Target, a DUF3168 domain-containing protein: METLLRAALIDWLRADPALAATLNSVTEEAPTRASHPWLAIAASASADWSTKNRRGREVRVALELHCRGDDPATAAELVRAIELRVEGLPRDHPGLTIVTTQFLRARAEQRPGNIRAMLMEYRFRLLEN

Starting antibody Fv, with VH and VL each numbered sequentially: VH: QVQLQESGPGLVKPSETLSLTCTVSGFSILFSFWHWVRQAPGKGLEWLGVIYYDGETFYNTPFTSRLTISVDTSKNQFSLKLSSVTAADTAVYYCARSKNTRFSHWGQGTLVTVSS VL: EIVLTQSPDFQSVTPKEKVTITCRASQSVSKLLHWYQQKPDQSPKLLIKHATTLQSGIPSRFSGSGSGTDFTLTINSLEAEDAATYYCQQFDNWRATFGQGTKLEIK

Here is the predicted structure of the unmutated complex.
């Protein structure tokens, strides 16, 4: 279920016309060569969240957005667009149902090379279909 | 380039506390799970525990009473304390970063000898 | 806790032979099983991620298979530099475990 969720999330983010027009890459792993801005999964892990009758997983996903550090207004717009898109991820998918999507935290970090990194962390609770 | 480097005393007396620090450079300590793994001479890899950058920790069951892992995001470091050590705790200690359930980056390891 | 049991513990092999190492998990880990190579006095090196995906820079003679509880690492034509100890690893329920290791020697 974790791998299915990650793939579904990436496909969903790639399918947003506004994000597709702005982000140079949306990937499951940080790209080695991509122009800013780009979005990737920074980390994920999961744990059992089964009910009596259904197998379930709780999946934690940290997204990282890398932008140029000299345009904070554009970075903020992009973060808002990503957050709205993630929270709009459909409930029903082949092989799993997303029961909850919970924002955990966001954080900004200035990195070397005039890069602004934005973390957005979510908890998904899933049931197997 | 992302680099992890263990530091701390190479010799610790029995019953004392083993203390190590992992310094992360070339990458932010944010966004990852940070692990300690050890290897006794001639033995296999033994996972000790993990910390997420927010301070949430999970320890291997035999170590829950003796192990403390902590993080200092301002220094881009995380640390290990193992109390009440014995000769059985003599090992090479690795820090590691997990990315998508696998260990993507490892420190070079530091040998800690527990001897009176 | 998920226990990973490797087989064999040790194998002496001739260059150019095919080598197979197995890892059995006590519970399903789906495809979230990873393989590492460790040479003496070195840190472990990731070989195979997600059971089957070759890590960048790893020779194509290495391959992985399996899902659920039974996994295999294969070296199709062993080279002398492949003498090392091999580990499988998983991370589930916020806890990682390693297999006990498989040591390969030449000859």

Every structure and binding outcome described here was predicted by computation, and none was measured.

## Step 1: CDR-H2

The first mutations were VH Tyr52Phe + Tyr53Phe + Asp54Thr. Tyr52 had hydrogen-bonded to target Glu121, Tyr53 had rested against target Leu119, and Asp54 had formed a salt bridge with target Arg105. When the variant was modeled, the complex was about as stable as before, so the starting design remained the parent sequence.

Phe52 met target Arg60, Phe53 spread across target Arg105, Arg107, Leu119 and Glu121, and Thr54 made a backbone hydrogen bond with Arg105. Broader packing may have offset the lost polar bonds.

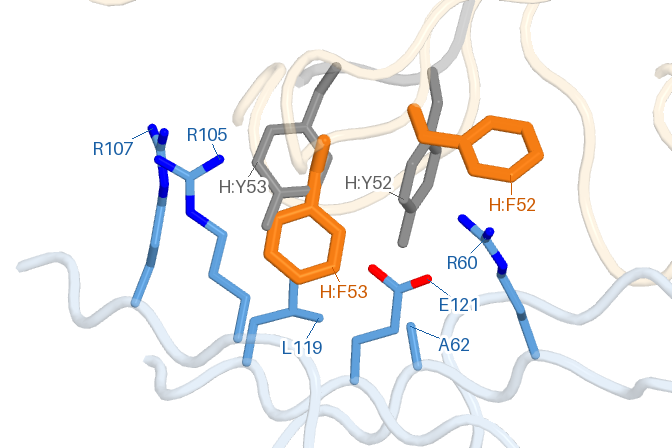
VH Tyr52Phe + Tyr53Phe, with old side chains gray and new ones orange, near target Arg60, Arg105, Leu119 and Glu121 in blue. Here and below, any dashes link polar atoms that lie close in one sampled model; the text goes by what most predictions agree on, which may be fewer bonds.

## Step 2: Three aromatic residues

VH Phe33Ile + Tyr53Asp + VL Phe91Ser replaced rings that had, respectively, contacted target Ala45, contacted target Leu119 and grazed Ala45. The binder was now predicted to bind far less readily, and the parent sequence was kept.

The variant could not be placed reliably on the target. Losing aromatic surface and putting a carboxylate near target Glu121 were both plausible causes.

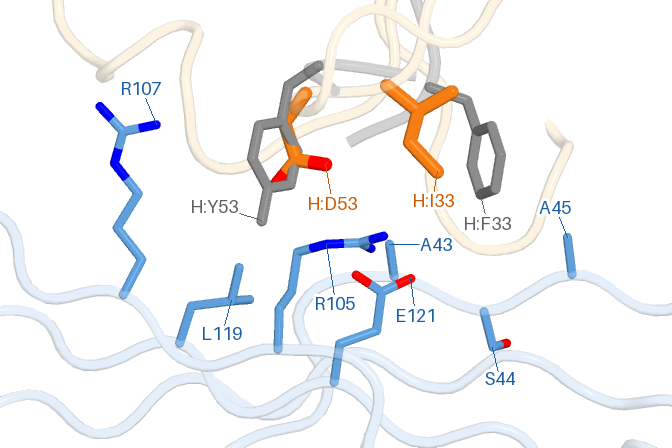
VH Phe33Ile + Tyr53Asp, overlaid on the parent's pose, near target Ala45, Leu119 and Glu121.

## Step 3: CDR-H2 and CDR-H3

VH Tyr52Leu + Asn100Ser replaced residues that had hydrogen-bonded to target Glu121 and Arg6, respectively. The mutant was expected to bind more avidly than the parent sequence, and it became the new parent.

Leu52 only brushed target Arg60, and Ser100 lay loosely by target Glu2, Arg6 and Ser44. However, VH Phe33 gained target Ala43 and Ser44, and VH Tyr53 reached target Ala62. Smaller side chains may have let these rings settle, though neither mutation was tested alone.

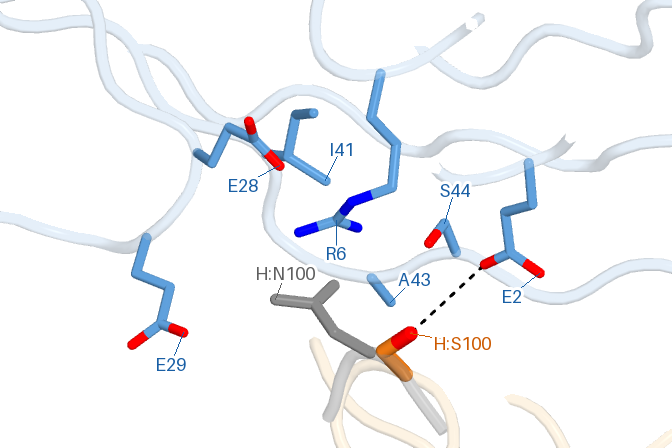
VH Asn100Ser near target Glu2, Arg6 and Ser44.

## Step 4: CDR-H1 and CDR-L3

Next came VH Phe33Val + VL Asp92Leu + VL Trp94Asp. Phe33 had covered target Ala43 to Ala45, Asp92 had paired with target Arg57, and Trp94 had lain against target Ala45 and Arg60. In the prediction, the variant seemed to bind far less strongly than the parent sequence and was dropped.

No dependable binding geometry emerged. The likely costs were a salt bridge and two rings suited to covering the flat surface around the small target Ala45.

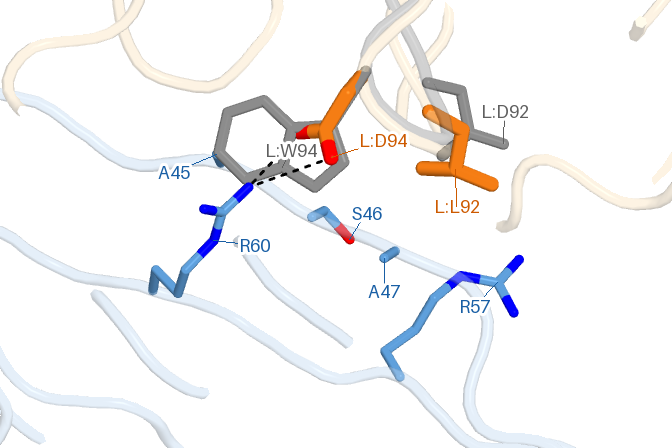
VL Asp92Leu + Trp94Asp near target Ala45, Arg57 and Arg60.

## Step 5: All three VH loops

Before VH Phe31Ile + Leu52Tyr + Ser100Asp, Phe31 had contacted target Glu64, Ala117 and Leu119, while the other two residues had only skimmed the target. When the mutations were modeled, the complex was greatly destabilized, and the parent sequence stood.

Ile31 touched target Ala42 and Leu119, and Tyr52 regained its bond to target Glu121. Asp100 formed a salt bridge with target Arg6 but sat near target Glu28 and Glu29. Charge repulsion and the missing ring may have outweighed the new bonds.

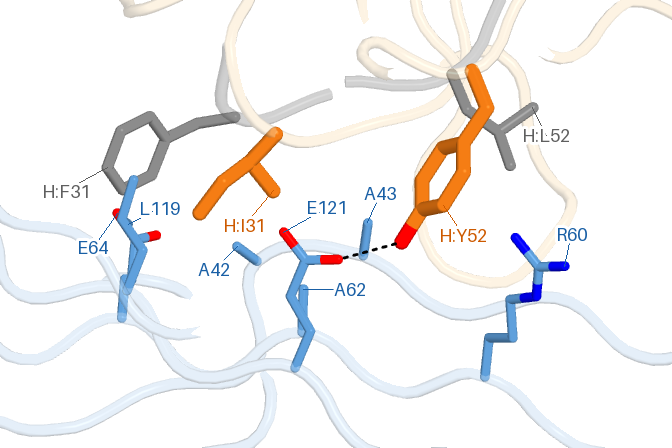
VH Phe31Ile + Leu52Tyr near target Ala42, Glu64, Leu119 and Glu121.

## Step 6: CDR-H1 and CDR-H3

VH Phe31Tyr + Phe33Leu + Ser100Asn altered the rings lying on target Leu119 and Ala45, along with a light contact near target Arg6. The binder was now computed to engage the target far less readily, and the mutations were discarded.

Its placement was too uncertain to assign contacts. The starting design had docked with Asn100, which made the phenylalanine replacements the likelier cause.

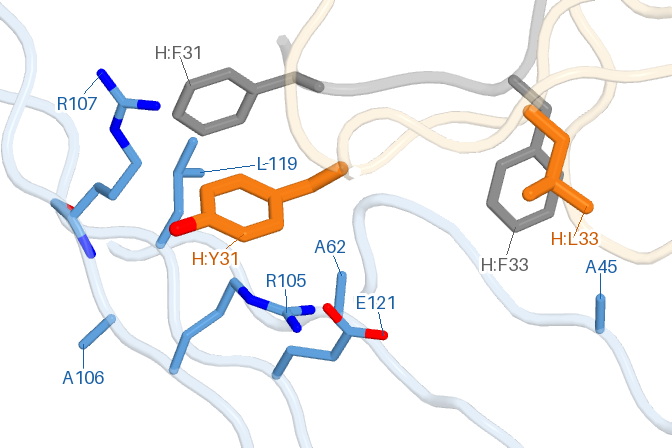
VH Phe31Tyr + Phe33Leu with target Ala45, Arg107 and Leu119.

## Step 7: VH 33, 54 and 99

This step combined VH Phe33Trp + Asp54Ser + Lys99Gly. Phe33 had covered target Ala43 to Ala45, and Asp54 had paired with target Arg60 and Arg105 while close to Glu121. Lys99 had touched target Ala42 and bonded backbone to backbone with target Ser44. The mutant was expected to bind more avidly than the parent sequence and replaced it.

Trp33 covered the same stretch, Gly99 kept the backbone bond, and Ser54 still touched Arg105. VH Leu30 and Phe31 both gained target Arg107. Relief of repulsion from Glu121 may have contributed.

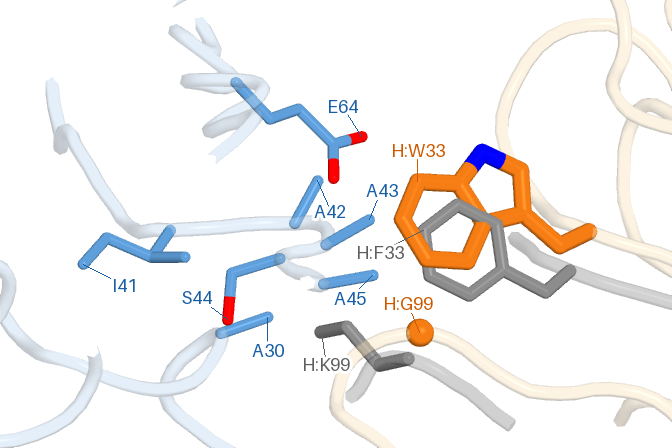
VH Phe33Trp + Lys99Gly along target Ala42 to Ala45.

## Step 8: Two VH loops and CDR-L1

Before VH Ser54Thr + Gly99Lys + VL Leu32Asn, Ser54 had touched target Arg105, Gly99 had bonded to target Ser44, and Leu32 had contacted target Glu2 and Thr3. The modeled variant seemed to bind less strongly than the parent sequence and was set aside.

Thr54 kept Arg105, but Lys99 made no lasting contact and Asn32 scarcely reached Glu2. Lysine may have fitted poorly alongside the bulky VH Trp33, costing the backbone bond.

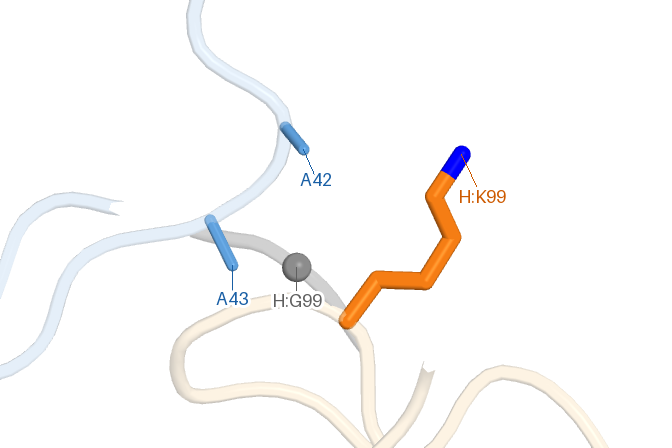
VH Gly99Lys near target Ala42 and Ala43.

## Step 9: VH 33, 99 and 100

VH Trp33Phe + Gly99Phe + Ser100Asp changed the ring over target Ala43 to Ala45 and the residues hydrogen-bonded to target Ser44 and Arg6. When this set was modeled, the complex was greatly destabilized, so the parent sequence was retained.

Phe33 held the same stretch. Phe99 contacted target Glu29 and Ile41 to Ala43 but lacked the Ser44 bond, and Asp100 paired with Arg6. These gains apparently did not make up for losing the backbone bond and adding an acid near target glutamates.

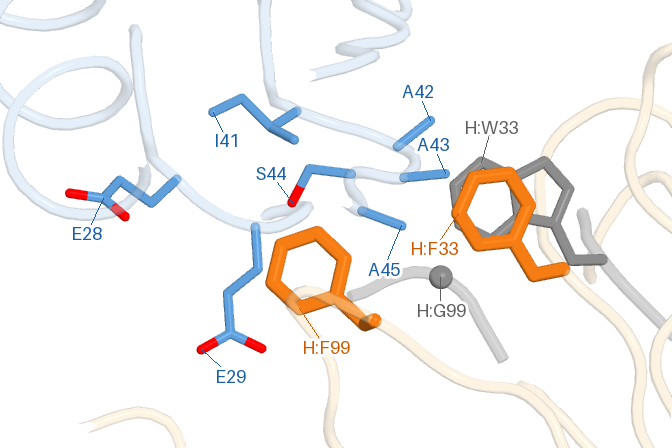
VH Trp33Phe + Gly99Phe near target Glu29 and Ile41 to Ala45.

## Step 10: CDR-H1

In VH Phe27Gln + Phe31Tyr, the first phenylalanine had grazed target Arg111, while the second had spanned target Arg107, Glu109 and Ala117 to Leu119. The mutant was expected to bind less avidly than the parent sequence and was not kept.

Gln27 had no persistent partner, and Tyr31 retained only Ala117 and Leu119. The added hydroxyl may have suited this partly nonpolar patch poorly, although losing Phe27 could also have reshaped the loop.

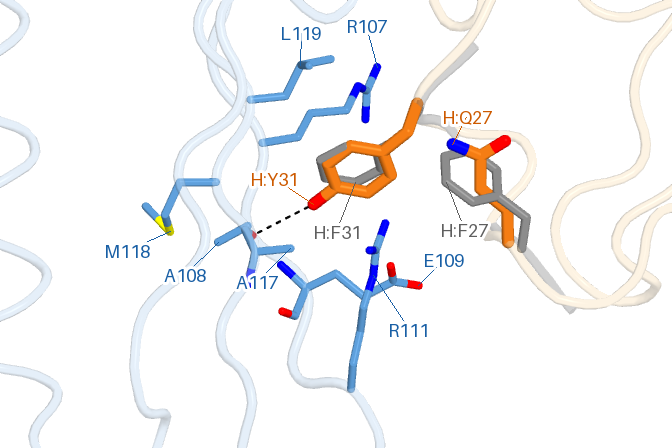
VH Phe27Gln + Phe31Tyr near target Arg111, Ala117 and Leu119.

## Step 11: CDR-H2 and CDR-L3

VH Thr57Lys + VL Trp94Leu changed a threonine with no regular target contact and the ring against target Ala45 and Arg60. The binder was now predicted to bind far less readily, and the parent sequence stayed.

As in step 4, a variant lacking Trp94 had no trustworthy placement. Leucine probably could not replace the broad indole face, though an effect of Lys57 was not excluded.

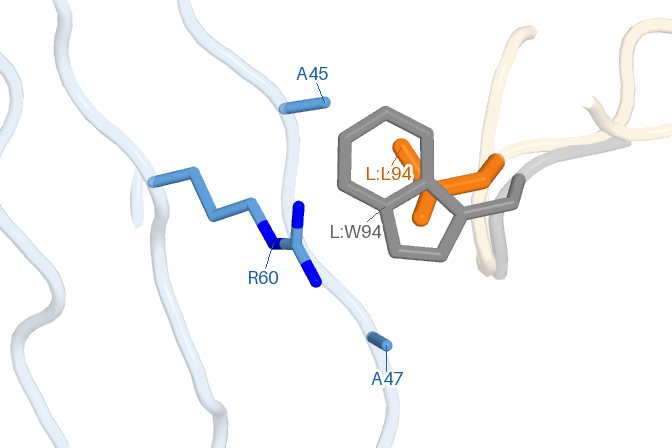
VL Trp94Leu near target Ala45, Ala47 and Arg60.

## Step 12: VH 33, VH 99 and VL 32

Before VH Trp33Phe + Gly99Lys + VL Leu32Asn, Trp33 had covered target Ala43 to Ala45, Gly99 had bonded to target Ser44, and Leu32 had met target Glu2 and Thr3. In the prediction, the variant seemed to bind more strongly than the parent sequence and was carried forward.

Phe33 kept the strand contacts, while Lys99 held the Ser44 bond and added target Ala42. Asn32 made no stable contact. Step 8 had shared two of these mutations but carried VH Trp33 and Thr54, suggesting that lysine fitted better with the smaller ring, although position 54 could also have mattered.

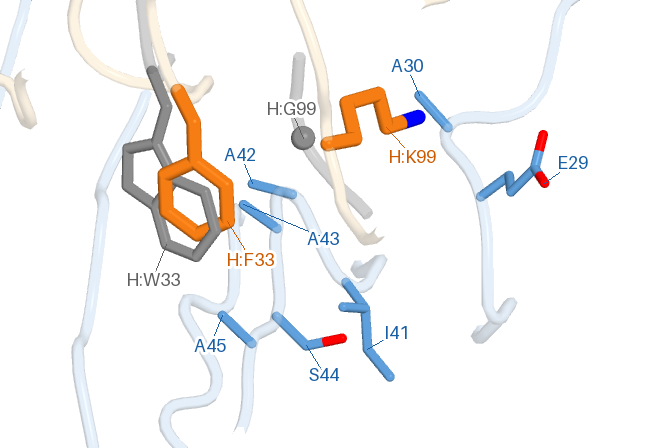
VH Trp33Phe + Gly99Lys along target Ala42 to Ala45.

## Step 13: CDR-H1 and CDR-H2

The mutations were VH Leu30Met + Phe31Asn + Ser54Trp. Leu30 had contacted target Arg107 and Glu109, Phe31 had sat among target Glu64, Arg111, Ala117 and Leu119, and Ser54 had touched target Arg105. When the variant was modeled, the complex was greatly destabilized, and the parent sequence was kept.

Met30 preserved both contacts, and Trp54 lay along target Arg105 to Arg107 and hydrogen-bonded to target Glu121. The small, polar Asn31 made only glancing contacts, so losing that ring was the likeliest cause.

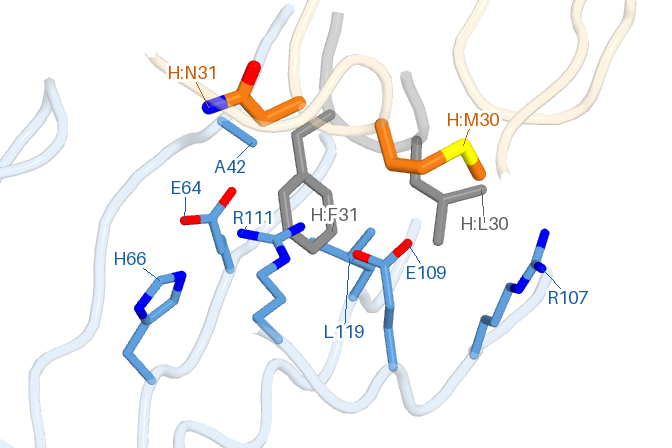
VH Leu30Met + Phe31Asn near target Glu64, Arg107, Glu109 and Leu119.

## Step 14: VH 30, VH 100 and VL 94

Before VH Leu30Tyr + Ser100Asp + VL Trp94Tyr, Leu30 had rested on target Arg107 and Glu109, Ser100 had brushed target Glu2 and Ser44, and Trp94 had met target Ala45 and Arg60. The binder was now computed to bind less readily, and the variant was dropped.

Tyr30 hydrogen-bonded to Arg107 and Tyr94 to Arg60, while Asp100 hardly reached Ser44. The contacts did not clearly explain the decline, although Asp100 had featured in two earlier losses.

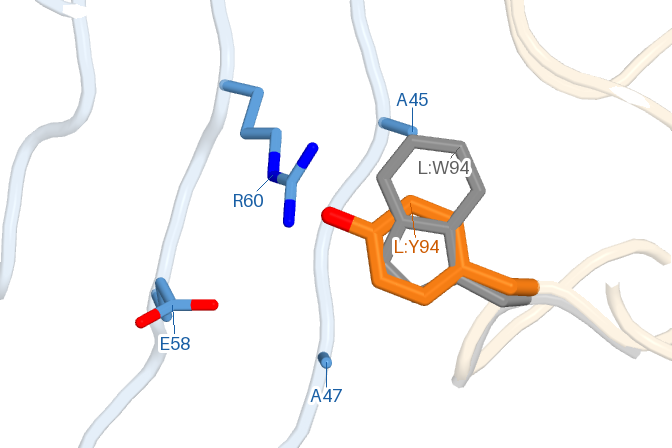
VL Trp94Tyr near target Ala45, Ala47 and Arg60.

## Step 15: CDR-H3

VH Lys99Ile + Ser100Tyr replaced the lysine engaging target Ala42 and Ser44 and the serine lightly touching target Glu2 and Ser44. The mutant was expected to bind less avidly than the parent sequence and was not adopted.

Ile99 kept the backbone bond and met target Glu29 and Ala43, while Tyr100 contacted target Arg6, Glu29, Ile41 and Ser44. Covering charged residues while removing a positive charge may have cost more than the packing returned.

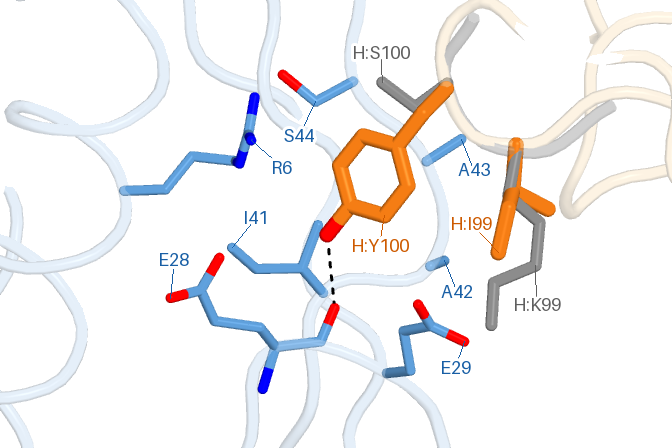
VH Lys99Ile + Ser100Tyr near target Arg6, Glu29 and Ser44.

## Final sequence

The best design came from step 12 and was predicted to bind far more strongly than the start. Its net mutations were VH Tyr52Leu + Asp54Ser + Asn100Ser + VL Leu32Asn.

Sequence: VH: QVQLQESGPGLVKPSETLSLTCTVSGFSILFSFWHWVRQAPGKGLEWLGVILYSGETFYNTPFTSRLTISVDTSKNQFSLKLSSVTAADTAVYYCARSKSTRFSHWGQGTLVTVSS VL: EIVLTQSPDFQSVTPKEKVTITCRASQSVSKNLHWYQQKPDQSPKLLIKHATTLQSGIPSRFSGSGSGTDFTLTINSLEAEDAATYYCQQFDNWRATFGQGTKLEIK

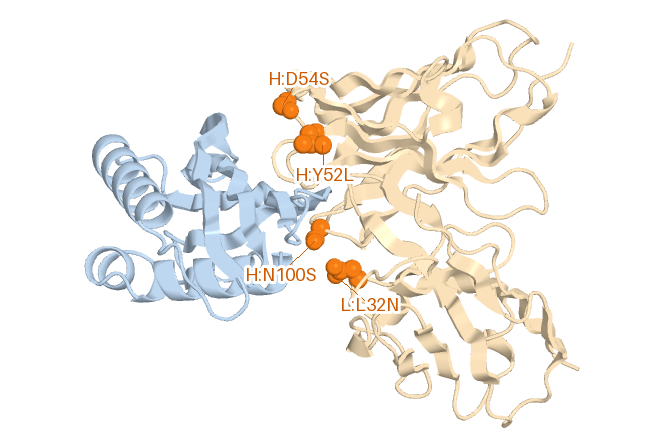
The final complex, with the target pale blue, the binder pale orange and side chains differing from the start as orange spheres.

## What the predictions favored

The predictions favored aromatic rings across the target's strands: VH Phe31 by target Ala117 and Leu119, VH Phe33 over target Ala43 to Ala45, tyrosine or phenylalanine at VH 53 by target Leu119, and VL Trp94 against target Ala45 and Arg60. Tryptophan also served at VH 33 when VH 99 was glycine. VH Leu30 extended the packing to target Arg107 and Glu109.

Polar contacts surrounded these rings. VH Glu56, VH Arg102 and VL Asp92 paired with target Arg60, Glu29 and Arg57, respectively, and VH Ser28 hydrogen-bonded to target Glu109. VH Lys99 and VL Asn93 bonded to the target backbone at Ser44 and Ser46. None was tested alone.

Modest, uncharged side chains were favored at VH 52, 54 and 100, even at the expense of hydrogen bonds or salt bridges. The changes to avoid, all judged in combination with others, were any tested replacement of VH Phe31, nonaromatic residues at VH 33, VH 53 or VL 94, aspartate at VH 100, and bulky hydrophobic residues at VH 99 or 100.